# Mutations in a minibinder against a Streptomyces transcriptional regulator

The target was a helix-turn-helix transcriptional regulator from Streptomyces.

Target sequence: MPDSRHSAPSNSAHIGLVLEQICRQARLTPRTLAHKTGTAPGYVIEVLAGRNFPTRNFTVRCAQACGADTQVLIKIWDDERARATPRAHTSTDNRQSRTEEP

Starting binder sequence: MEVEGLSEREARIFREFVRRYYSVFRRRLRKKYPYRDPGRLREVERIMRRVREGSLSTREIARLYYRLSRIAPDIMSVFRGLIEAEAERAR

Every statement about binding rests on a predicted interface, with structures and outcomes alike computed rather than measured.

## Leu82Ile

For the binder carrying Leu82Ile, the predicted association was strongly disfavored relative to the starting sequence, which remained the working design. Both side chains packed from helix 4 against target Val18 and Ile76, so the contacts did not explain the loss. The β-branched isoleucine may have fitted this helical site poorly.

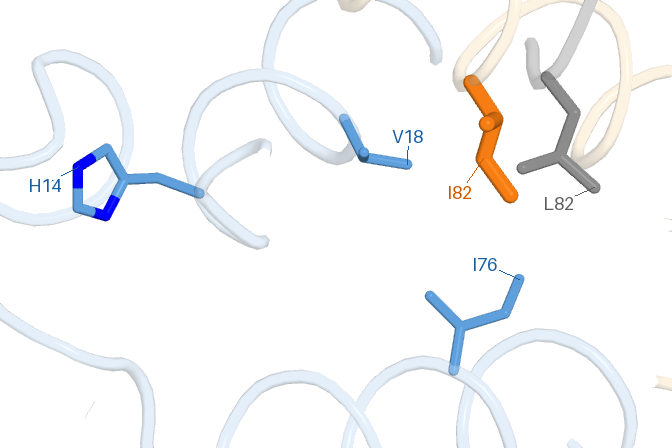
Leu82Ile near target His14, Val18 and Ile76, with the old side chain gray, the new one orange and target residues blue. Only one of the repeated predictions is pictured each time, with dashes for its possible hydrogen bonds; the description keeps to bonds found in a majority of the models.

## Tyr21His and Val78Ile

Bearing Tyr21His and Val78Ile, the binder was predicted to bind less strongly. In helix 1, histidine hydrogen-bonded to target Lys75 but lost tyrosine's packing and hydrogen bond with target Asp79. In helix 4, isoleucine reached beyond target Val72 and Leu73 to Ile22, Ala68 and Asp69. Either the shorter ring or crowding at position 78 could have been responsible.

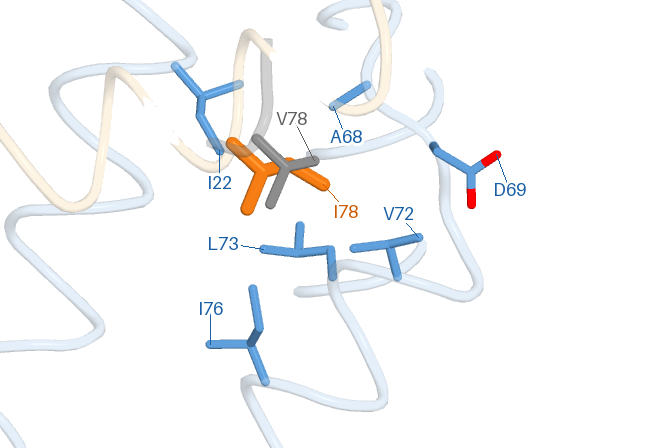
Val78Ile among target Ile22, Ala68, Asp69, Val72, Leu73 and Ile76.

## Glu84Arg

With Glu84Arg made, the binder was expected to bind better, and this variant became the working design. Both residues lay against target Gln21 from helix 4. Elsewhere, binder Arg28 gained contact with target Val72, and binder Leu82 lost target Val18. The charge reversal may have helped, although no new salt bridge accounted for the gain.

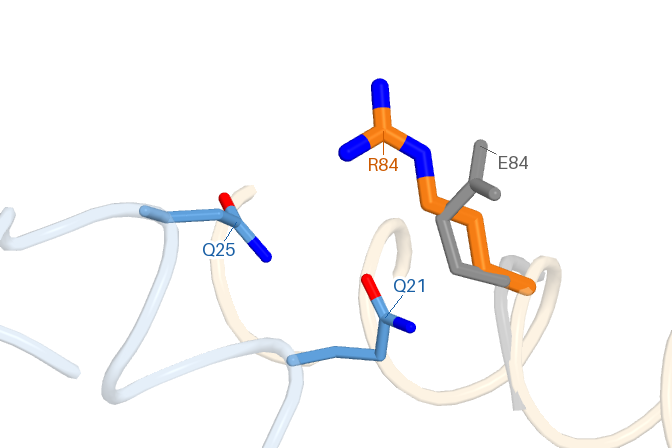
Glu84Arg beside target Gln21 and Gln25.

## Arg28Met and Phe79Leu

For the binder carrying Arg28Met and Phe79Leu, the modelled association was disfavored relative to the working design. Methionine in helix 1 still touched target Asp69 and Val72 but could not retain arginine's salt bridge to Asp69. Leucine in helix 4 lost phenylalanine's contact with Val72. The pose shifted, and Asp69 also lost its salt bridge to binder Lys32 and its backbone hydrogen bond to binder Asp74, suggesting that this polar network helped position the binder.

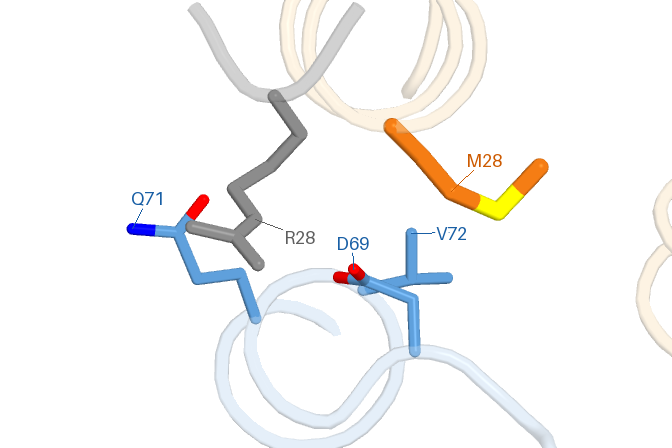
Arg28Met near target Asp69, Gln71 and Val72.

## Arg27Ile and Ser77Thr

Bearing Arg27Ile and Ser77Thr, the binder was predicted to bind far less strongly. Arg27 in helix 1 had only grazed target Gln71, and isoleucine made no lasting contact. In helix 4, threonine exchanged serine's hydrogen bonding with target Gln25 for packing against target Ile22. Losing a polar anchor without replacing it was a plausible cause, though the mutations were not separated.

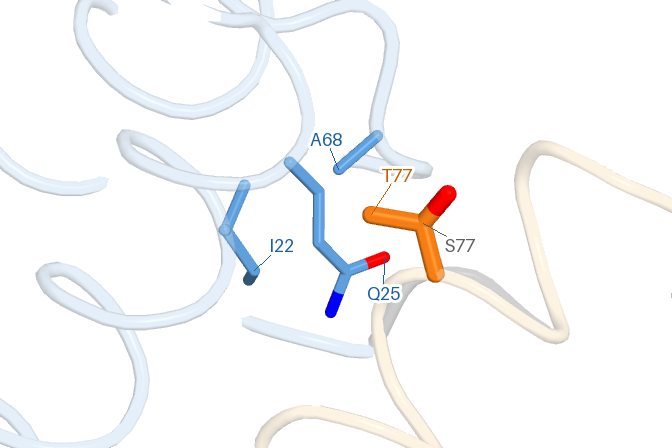
Ser77Thr near target Ile22, Gln25 and Ala68.

## Tyr21Phe and Arg28Tyr

With Tyr21Phe and Arg28Tyr made, the binder was expected to bind much worse. It could not be placed reliably on the target, leaving its new contacts unknown. The mutations removed the hydroxyl that had bonded to target Asp79 and the charge that had paired with target Asp69, probably weakening the attachment of helix 1.

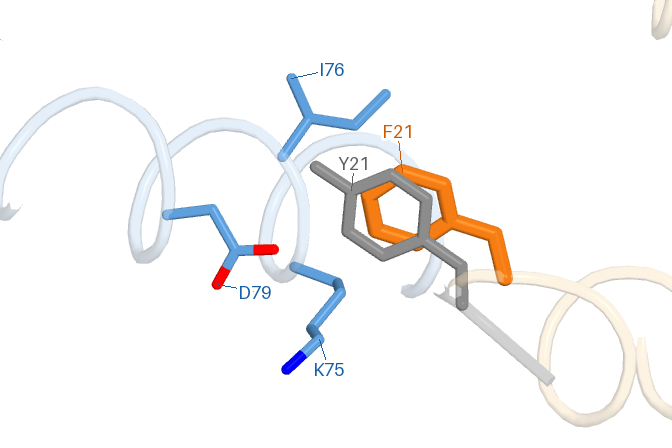
Tyr21Phe with target Lys75, Ile76 and Asp79.

## Arg28Leu and Glu86Asn

For the binder carrying Arg28Leu and Glu86Asn, the computed association was strongly disfavored. Leucine kept contact with target Gln71 and Val72 but gave up the Asp69 salt bridge. In helix 4, the shorter asparagine only brushed target His14, to which glutamate had hydrogen-bonded. Hydrophobic packing again seemed a poor substitute for charge at position 28, although either mutation could have contributed.

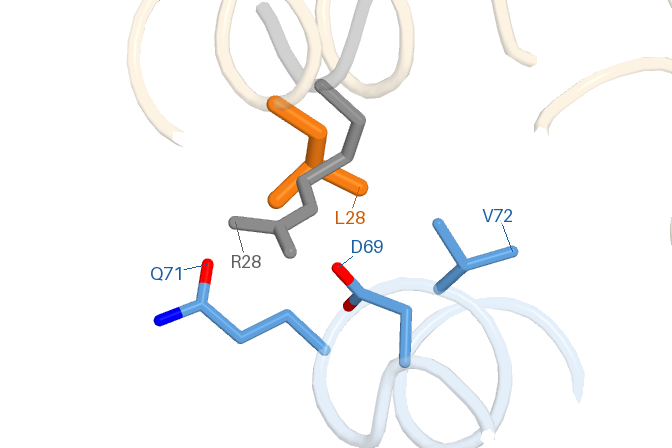
Arg28Leu near target Asp69, Gln71 and Val72, with the old binder laid onto the new pose.

## Phe17Tyr and Ser77Arg

Bearing Phe17Tyr and Ser77Arg, the binder was predicted to bind more strongly, and both mutations joined Glu84Arg in the working design. Tyrosine in helix 1 lightly touched target His14, whereas phenylalanine had lacked a stable partner. Arginine gave up serine's bonds to target Gln25 but hydrogen-bonded to the backbone of Gly67 and packed against Ala68 in a target loop. Binder Glu88 also gained a hydrogen bond to target Gln21, and binder Leu82 regained target Val18. The new loop anchor was a plausible explanation, but neither mutation was tested alone.

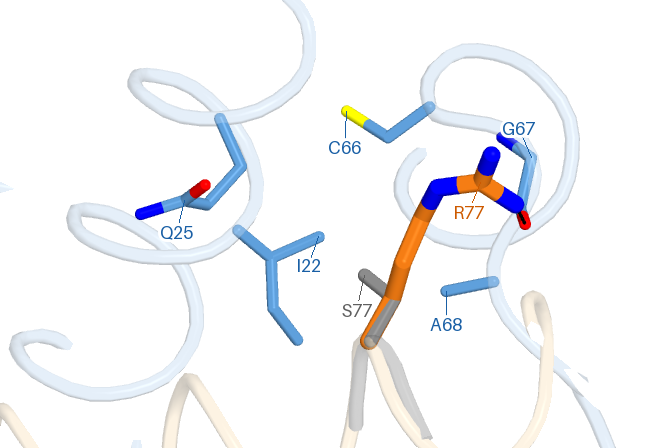
Ser77Arg near target Ile22, Gln25, Cys66, Gly67 and Ala68.

## Gly54Ala and Arg89Ala

With Gly54Ala and Arg89Ala made, the binder was expected to bind worse than the new working design. Position 54, in a binder loop, had no persistent target contact in either form. Near the end of helix 4, alanine lost arginine's faint contacts with target Ser10 and His14. These small differences explained little; lost charge or reduced loop flexibility may have mattered.

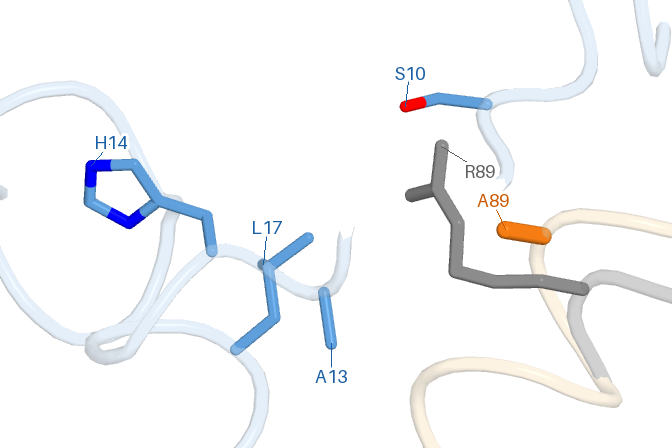
Arg89Ala near target Ser10, Ala13, His14 and Leu17.

## Phe25Leu and Gly81Ala

For the binder carrying Phe25Leu and Gly81Ala, the predicted association was on par with the working design, which was retained. Neither residue at position 25 in helix 1 consistently engaged the target. Alanine in helix 4 packed against target Val18, Gln21 and Ile22, which glycine had scarcely reached. Losses elsewhere, including the hydrogen bond from binder Tyr21 to target Asp79, carried no evident net cost.

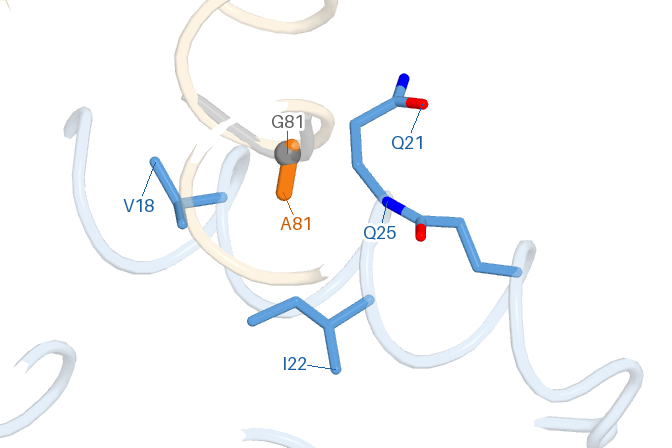
Gly81Ala facing target Val18, Gln21, Ile22 and Gln25.

## Glu88Gln and Arg89Lys

Bearing Glu88Gln and Arg89Lys, the binder was predicted to bind with about unchanged strength, and the pair was not kept. At the end of helix 4, glutamine lost glutamate's hydrogen bond to target Gln21. Lysine replaced arginine's glancing contacts with a hydrogen bond to the target Asn11 backbone and packing against Ser12. This edge of the interface appeared to tolerate similar polar residues.

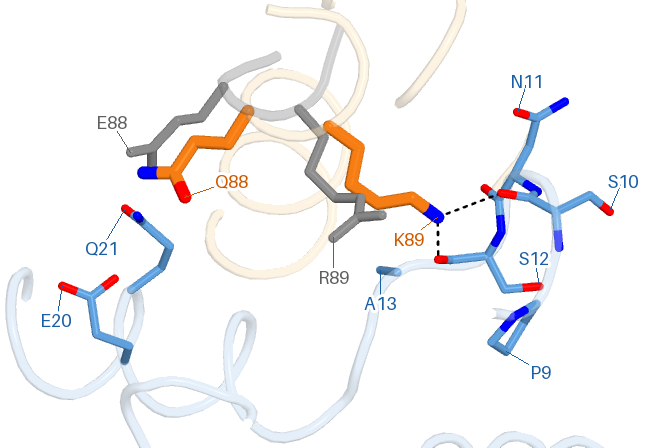
Arg89Lys and Glu88Gln near target Ser10, Asn11, Ser12, Glu20 and Gln21.

## Ile75Met

With Ile75Met made, the binder was expected to bind much worse. Isoleucine in helix 4 had rested against target Asp69 and Val72, whereas methionine only skimmed Asp69. Binder Arg28 also lost contact with Val72. Since both residues are hydrophobic, the site appeared to depend on isoleucine's compact, branched shape.

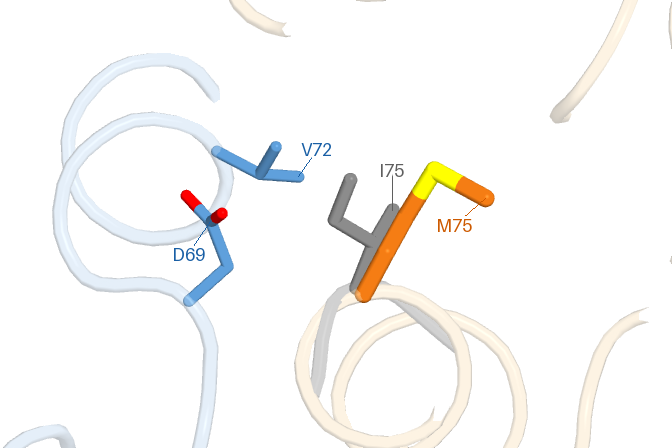
Ile75Met beside target Asp69 and Val72.

## Glu16Phe

For the binder carrying Glu16Phe, the modelled association was on par with the working design, and the mutation was not adopted. Neither side chain in helix 1 held a contact with the target. Salt bridges appeared from binder Arg20 to target Asp79 and from binder Glu88 to target Arg24, without evident benefit.

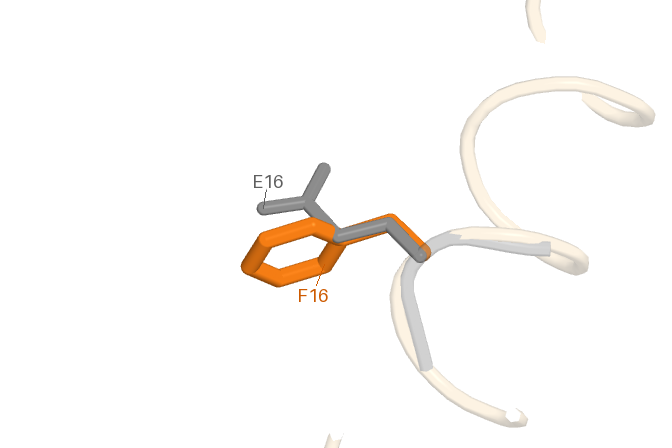
Glu16Phe, with no target residue close enough to be drawn.

## Gly81Ala

Bearing Gly81Ala alone, the binder was predicted to bind about as strongly as before, and the working design kept its glycine. The added methyl group again met target Val18, Gln21 and Ile22, while neighboring binder Leu82 lost contact with Val18. Packing may have been redistributed more than improved.

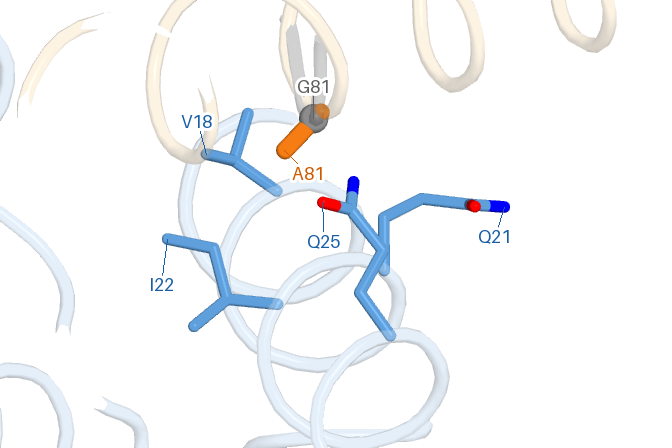
Gly81Ala near target Val18, Gln21, Ile22 and Gln25.

## Arg77Tyr and Leu82Ile

With Arg77Tyr and Leu82Ile made in helix 4, the binder was expected to bind much worse. Tyrosine lay against target Ile22, Gln25 and Ala68 but lacked arginine's hydrogen bond to Gly67. Isoleucine kept target Ile76 and lost Val18. Leu82Ile alone had already caused a large predicted loss, so the effect of tyrosine remained uncertain.

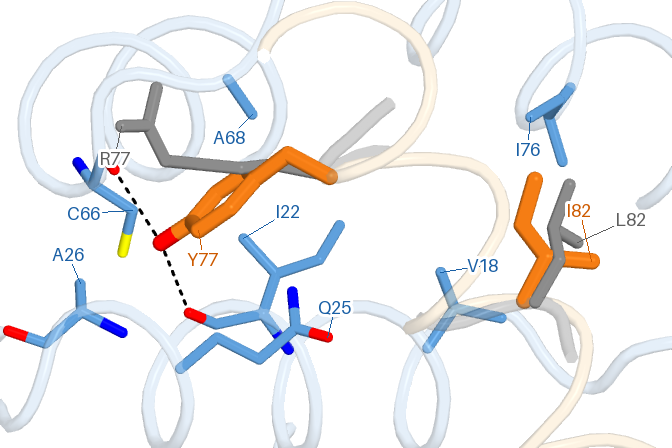
Arg77Tyr and Leu82Ile near target Val18, Ile22, Gln25, Ala68 and Ile76.

## Leu64Glu and Arg89Leu

For the binder carrying Leu64Glu and Arg89Leu, the computed association was disfavored. Position 64 in helix 3 had no stable target partner before or after. Leu89 packed against target Pro9, His14 and Leu17, where arginine had made only light contact with the target. Any benefit may have been outweighed by the lost positive charge or by glutamate disturbing the binder's fold.

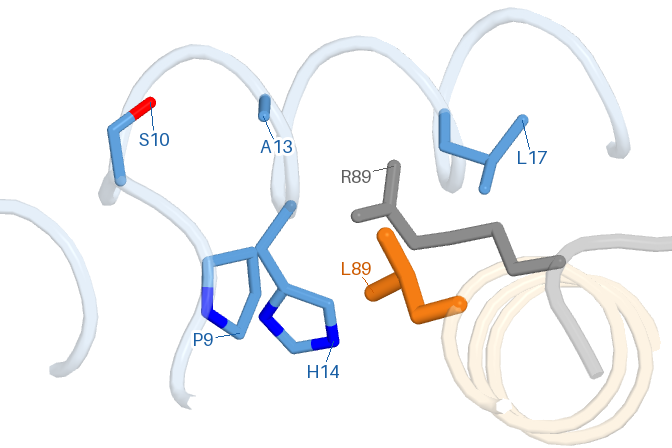
Arg89Leu near target Pro9, Ser10, Ala13, His14 and Leu17.

## Glu84Arg, Phe17Tyr and Ser77Arg combined

The best design overall carried Glu84Arg, Phe17Tyr and Ser77Arg. Its interface was modelled with confidence, and it was predicted to bind better than the starting binder.

Final binder sequence: MEVEGLSEREARIFREYVRRYYSVFRRRLRKKYPYRDPGRLREVERIMRRVREGSLSTREIARLYYRLSRIAPDIMRVFRGLIRAEAERAR

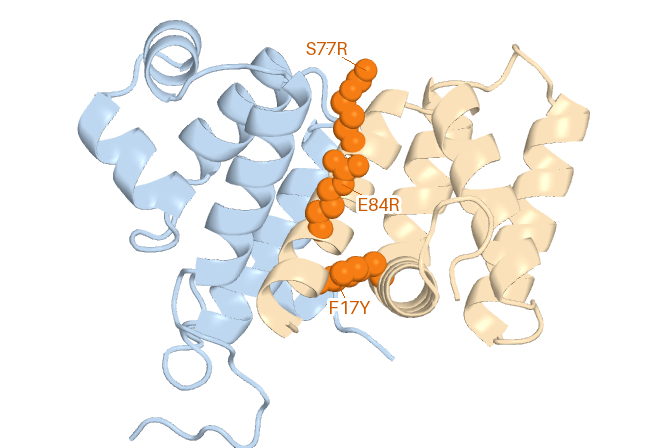
The final complex, with the target pale blue, the binder pale orange and side chains that differ from the start as orange spheres.

The predictions favored a closely fitted hydrophobic face on helix 4, where binder Ile75, Val78, Phe79, Leu82 and Ala85 covered target Leu17, Val18, Val72, Leu73 and Ile76. Polar anchors bordered this face: binder Arg28 and Lys32 supplied positive charge to target Asp69, binder Asp74 bonded to that residue backbone to backbone, and binder Tyr21 packed against target Lys75 and Ile76 while hydrogen-bonding to Asp79. Arginine was favored over glutamate at position 84, beside target Gln21. It was also favored at position 77, where it reached the target Gly67 backbone, although that gain came together with Tyr17.

The predictions argued most directly against reshaping the hydrophobic face with methionine at 75 or isoleucine at 82. Paired mutations also suggested avoiding replacement of Tyr21, uncharged residues at 28 or 89, and side chains at 77 that pack without hydrogen-bonding. Alanine at 81, phenylalanine at 16 and similar polar residues at 88 and 89 were tolerated, but their added contacts brought no predicted gain in binding.